Client: The target is the cytochrome b5 heme-binding domain of human Cytochrome b5 domain-containing protein 1: RRYFTPAEVAQHNRPEDLWVSYLGRVYDLTSLAQEYKGNLLLKPIVEVAGQDISHWFDPKTRDIRKH

The starting nanobody is: EVQLVESGGGLVQPGGSLRLSCAASGRTFGILIMAWYRQAPGKGRELVAGISVIGDTDYADSVKGRFTISRDNAKNTLYLQMNSLRPEDTAVYYCVANRLGSPSPDYPIYKYEDYWGQGTLVTVSS

The two are predicted to dock like this:
Amino acid sequence: RRYFTPAEVAQHNRPEDLWVSYLGRVYDLTSLAQEYKGNLLLKPIVEVAGQDISHWFDPKTRDIRKH
Amino acid sequence: EVQLVESGGGLVQPGGSLRLSCAASGRTFGILIMAWYRQAPGKGRELVAGISVIGDTDYADSVKGRFTISRDNAKNTLYLQMNSLRPEDTAVYYCVANRLGSPSPDYPIYKYEDYWGQGTLVTVSS
């Protein structure tokens, strides 16, 4: 499995090319960003484009059911 | 891997209220957005209301002030409180979740996944 550096992930930081990292894995969310283009629901995702989002979930459970 | 089951639909008079529920089960971690969509007969699906993982909400203009989306994380349940219902709100309402995709040994970069419930019918008759 290839690992990407934070700098590599950070290059993908716009709605047309949007990556995030979560618990050491990289996720391409470009299609999600296009699906919700212009919608306020996308705003938090665009704001963290190219960044790690591991802190979005409960660090003890890693599951939204525990938040 | 995520199952979504809606309930609470039914027949109601104009001006009435309904509360829709969507129970989420399975592997529910990594959900980025949960939303309610609706589809009236002969029309496409439209976003009604959504809530992000960090709690931001958005609403279709046609329902603002009348509908409220909320989520109970302890119960893994999404709600839509619908007040001041109108005949044009008649539709099948779907619960949707957009989740970080499952790991695959064949991919170095993962995607997201969409999960849809089977829908619950809301009829507002004049």

How does it sit?

Consultant: The structures are predicted, and every change in binding is a computational assessment of them, not a measurement. Numbering is sequential along each chain.

The binder's L32, I33 and V53 cover a hydrophobic patch including target Y36, L41, W56 and F57. In CDR3, Y110 pairs its backbone with target V26 and D28, while I109 rests against target F4 and W19. This design is our first template.

Client: What does the first step, D58→E + N98→H + I109→V, do?

Consultant: It is predicted to be tolerated, without improving the template. In CDR2, E58 keeps target L41 but lets go of N39 and L40. In CDR3, H98 preserves the hydrogen bond to target Y36, and the smaller V109 still reaches target F4 and W19.

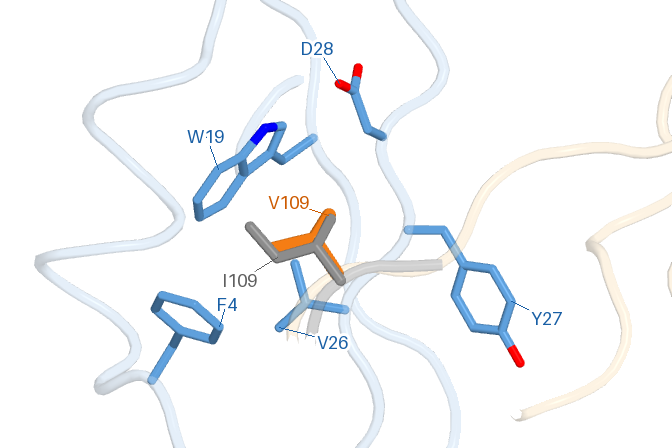
I109→V by target F4, W19 and V26, with the old side chain gray, the new one orange and target residues blue. Here and below, any dashes link polar atoms that lie close in one sampled model; the text goes by what most predictions agree on, which may be fewer bonds.

Client: And A35→I + D58→Y + P108→Y + I109→L?

Consultant: This is predicted to weaken binding. I35 in CDR1 now presses against target Y36, while binder I33 and N98 lose their contacts with that ring, possibly through crowding. Y58 gives up target L40, and both CDR3 substitutions keep their old partners.

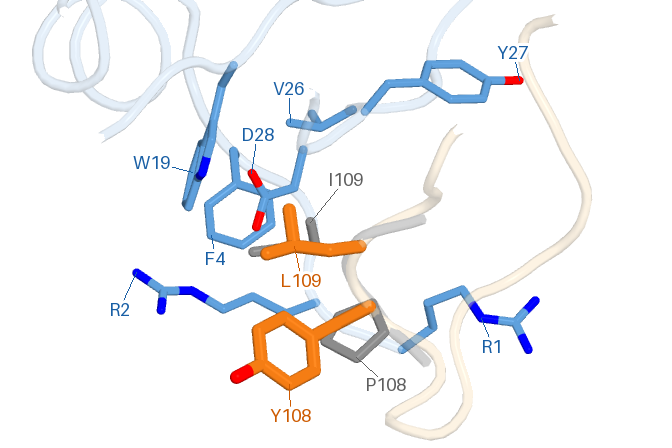
I109→L and P108→Y near target F4, W19 and V26.

Client: What about D58→Y + P103→M + Y110→W + K111→L?

Consultant: Predicted binding is about unchanged, so the template stays. W110 keeps the backbone pairing but loses tyrosine's hydrogen bond to target R25, against which M103 now lies. L111 remains peripheral. Y58 again loses target L40, so that loss need not sink a design.

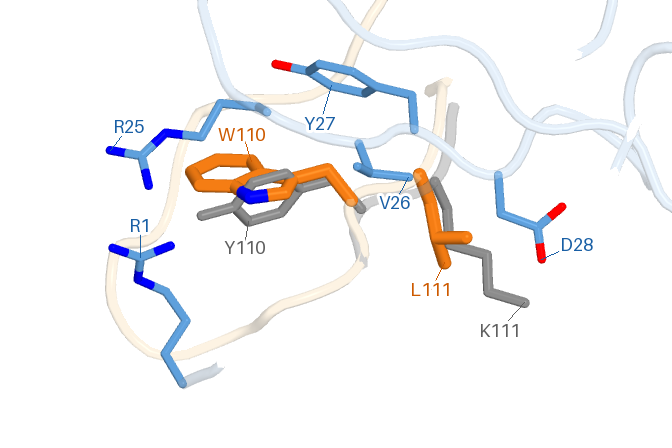
Y110→W and K111→L beside target R25, Y27 and D28.

Client: How does I33→L + G101→L + Y110→F fare?

Consultant: It is computed to be very unfavorable. I33 sat against target Y36, L41 and I45, G101 skimmed target Y27, and Y110 hydrogen-bonded to target R25. The variant cannot be placed reliably, so there are no new contacts to explain the result.

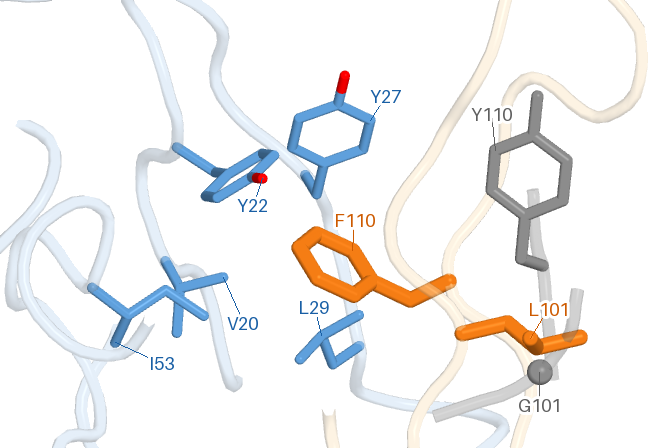
Y110→F and G101→L near target Y22, Y27 and L29, with the old binder laid onto the new pose.

Client: Next is F29→S + G30→D + S52→N + V53→I.

Consultant: That step is predicted to be damaging. D30 in CDR1 gains a salt bridge with target R62, and N52 in CDR2 a hydrogen bond to the target's L41 backbone. However, binder I53 and L32 both lose target W56, and I33 loses target I45. The polar gains may not repay the lost hydrophobic packing.

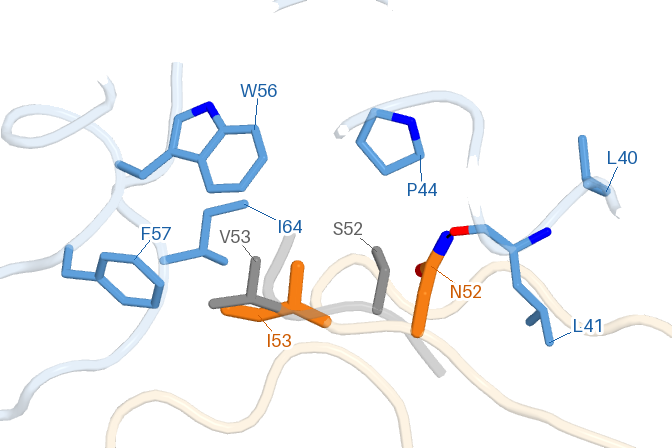
V53→I and S52→N among target L41, P44, W56 and F57.

Client: And F29→S + Y110→L?

Consultant: The pair is predicted to strengthen binding, and becomes the template. S29 gives up phenylalanine's contact with target R62. L110 loses the hydrogen bond to target R25 but keeps the backbone pairing and the packing against R25 and Y27. New backbone hydrogen bonds join binder G101 to target Y27, and binder S104 and Y107 to target R25. CDR3 may settle better around leucine, though neither substitution is tested alone.

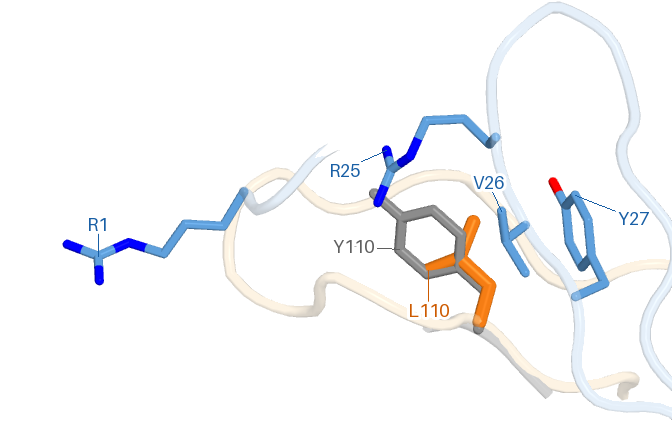
Y110→L against target R25, V26 and Y27.

Client: What does I51→L + D58→T + P103→N do?

Consultant: It is computed to be neutral, leaving the template in place. T58 loses aspartate's hydrogen bonds to target N39 and L40, while N103 gains one to target R25, perhaps in compensation. Position 51 still only brushes target L41.

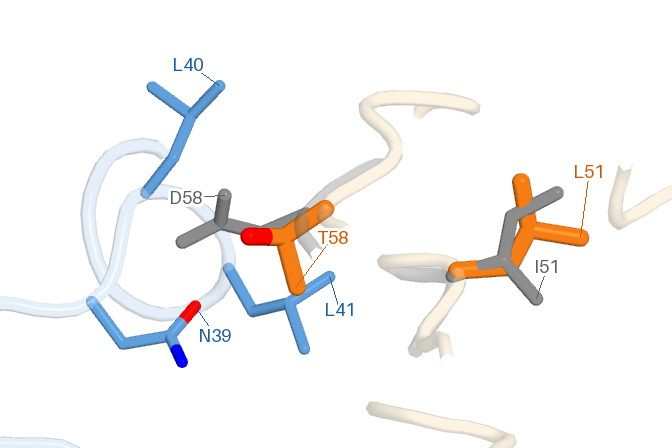
D58→T and I51→L near target N39, L40 and L41.

Client: How about V53→L + D58→S + S104→E + L110→R?

Consultant: Binding is predicted to weaken. R110 keeps the backbone pairing but brings positive charge close to target R2 and R25, a plausible source of repulsion. Binder positions 104 and 107 also lose their backbone hydrogen bonds to R25. L53 adds target P44, while S58 drops target L40.

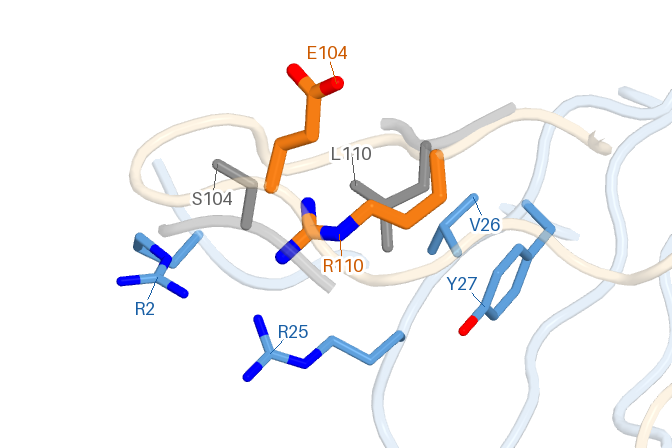
L110→R and S104→E near target R2, R25 and Y27.

Client: And G30→K + D58→L?

Consultant: This pair is computed to be unfavorable. K30 reaches target Y22 and R62, which glycine did not. L58 keeps its packing but loses the hydrogen bonds to target N39 and L40, and binder Y112 loses one to target E35. Other steps absorb those losses at 58, so the cause is unclear.

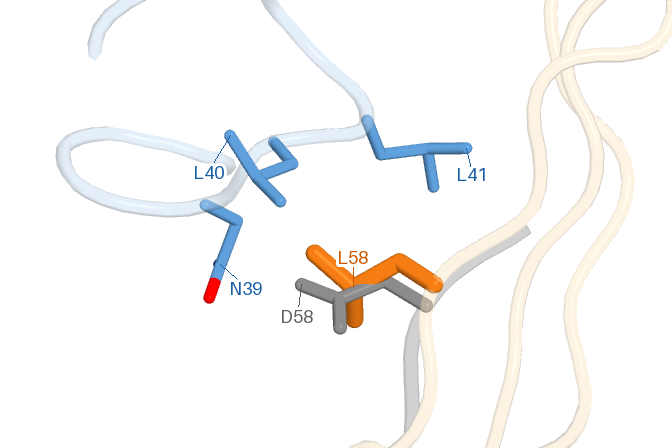
D58→L beside target N39, L40 and L41.

Client: What happens with G50→L + V53→W + I54→Y + L110→Q?

Consultant: It is predicted to be severely damaging. CDR2 gains bulk: L50 meets target Y36, N39 and L41, W53 stays on target W56 and F57, and Y54 trades target P44 for H67. Binder L32 and I33 lose part of their hold on the hydrophobic patch, suggesting displacement. Polar Q110 also stops packing against target R25.

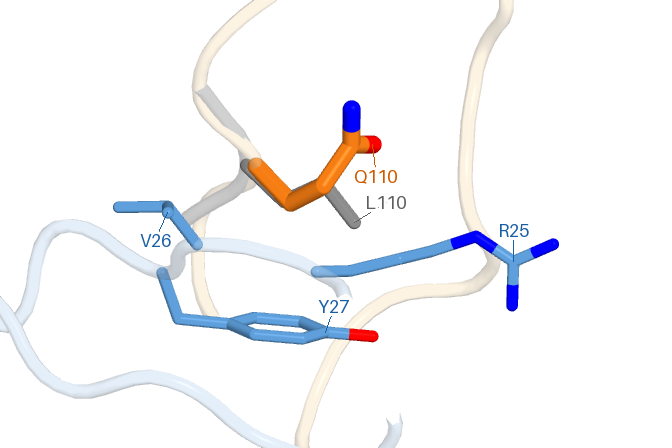
L110→Q by target R25, V26 and Y27.

Client: And V53→F + S104→D?

Consultant: Together they are predicted to weaken binding. F53 retains target W56 and F57, and D104 retains the backbone hydrogen bond to target R25, but binder D58 loosens from target N39 and L40. The larger ring may shift CDR2.

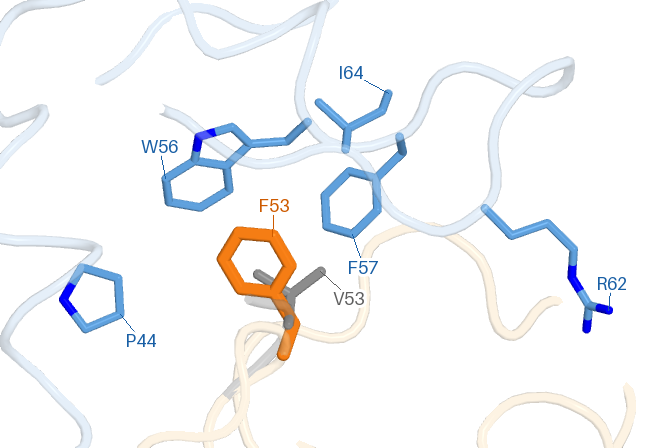
V53→F among target P44, W56, F57 and I64.

Client: What of N98→G + Y107→E + E113→D?

Consultant: This CDR3 step is predicted to be slightly advantageous, and gives the new template. G98 abandons target L32 and Y36, D113 makes no lasting contact, and E107 keeps the backbone hydrogen bond to target R25. Negative charge might suit that arginine-bearing surface, but the contacts do not explain the gain.

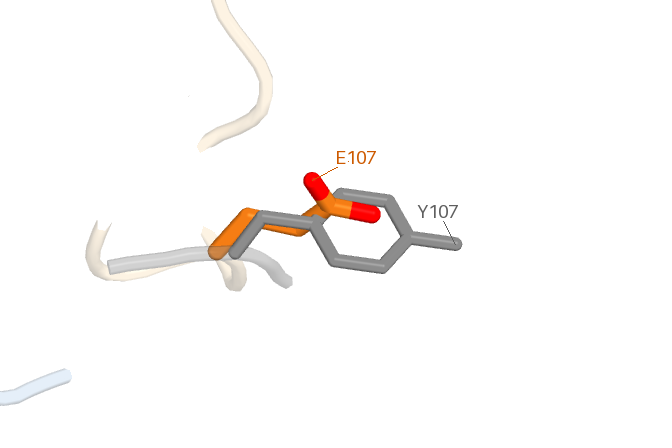
Y107→E, with no target residue close enough to be drawn.

Client: How does G30→M + I33→W + S52→R fare?

Consultant: It is predicted to weaken binding greatly, and no dependable pose emerges. I33 was nestled against target L32, Y36 and L41, while G30 and S52 only grazed the target. The larger side chains may not fit, but none can be singled out.

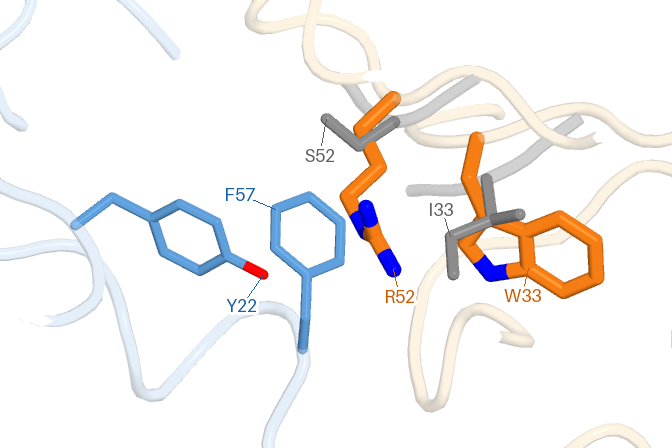
I33→W and S52→R with target Y22 and F57, the old binder laid onto the new pose.

Client: And G30→S + I54→E + S104→D + P108→D?

Consultant: That is computed to be strongly unfavorable. The binder adopts a different pose, in which positions 54, 104 and 108 lose target P44, R25 and F4 respectively. Replacing a rigid, nonpolar proline with a charge beside target F4 could unsettle CDR3.

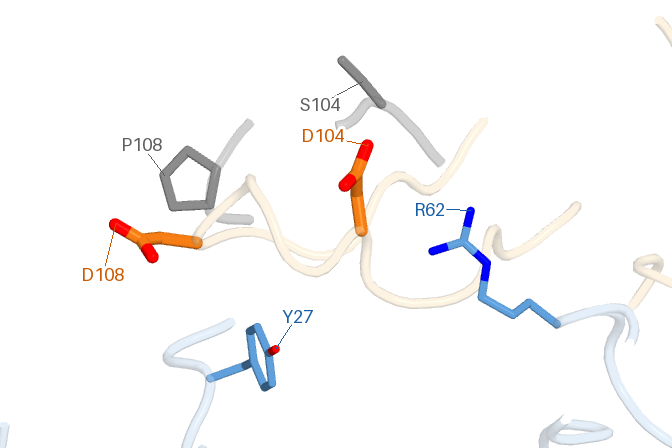
P108→D and S104→D near target Y27 and R62, with the old binder laid onto the new pose.

Client: What about G30→S + I54→E + G98→H + S104→D?

Consultant: This is predicted to be advantageous, and becomes the template. H98 restores packing against target L32 and Y36 and the hydrogen bond to Y36. S30 now rests on target F57, and D104 keeps its backbone bond to target R25. E54 holds target P44, although close to the like-charged E47.

The three substitutions shared with the previous step are therefore compatible with a predicted gain. The difference lies in keeping P108, adding H98, or both.

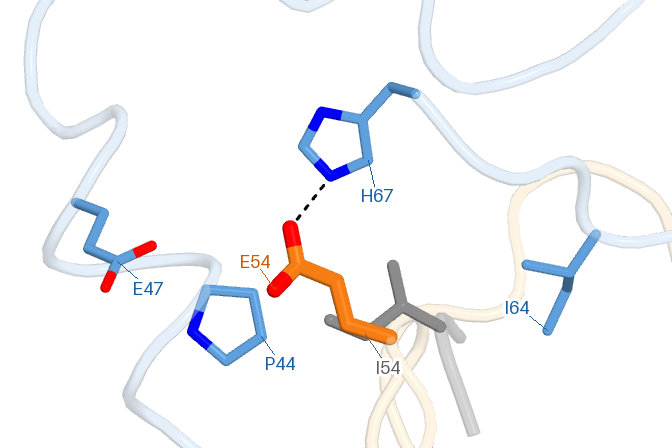
I54→E near target P44, E47, I64 and H67.

Client: Which design is best overall?

Consultant: That last template, predicted to bind far better than the start. It carries F29→S + G30→S + I54→E + N98→H + S104→D + Y107→E + Y110→L + E113→D.

Its sequence is: EVQLVESGGGLVQPGGSLRLSCAASGRTSSILIMAWYRQAPGKGRELVAGISVEGDTDYADSVKGRFTISRDNAKNTLYLQMNSLRPEDTAVYYCVAHRLGSPDPDEPILKYDDYWGQGTLVTVSS

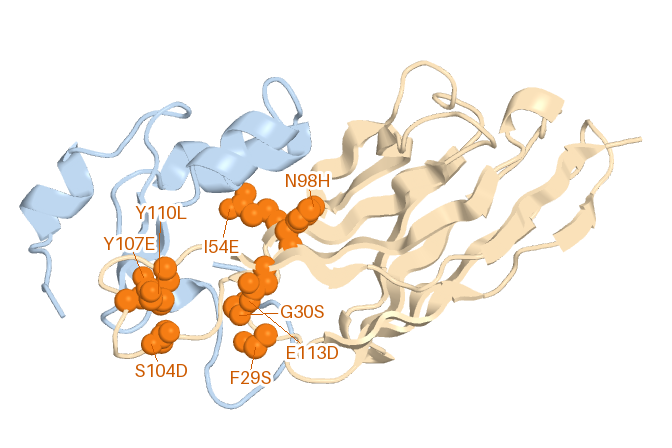
The final complex, with the target pale blue, the binder pale orange and side chains that differ from the start as orange spheres.

Client: So what does this target want from a binder?

Consultant: The predictions favor two anchors. One is compact aliphatic packing by binder L32, I33 and V53 over target Y36, L41, W56 and F57, with binder Y37 and H98 hydrogen-bonding to Y36. The other is CDR3 backbone bonding along target R25 to D28, with leucine at 110, proline at 108 and a branched hydrophobic residue at 109. Position 58 is more forgiving, and acidic residues are accommodated at 104 and 107.

They disfavor designs that enlarge 53, replace I33, put aspartate at 108, or put arginine or glutamine at 110. Each of those substitutions comes with others, so these cautions are inferences.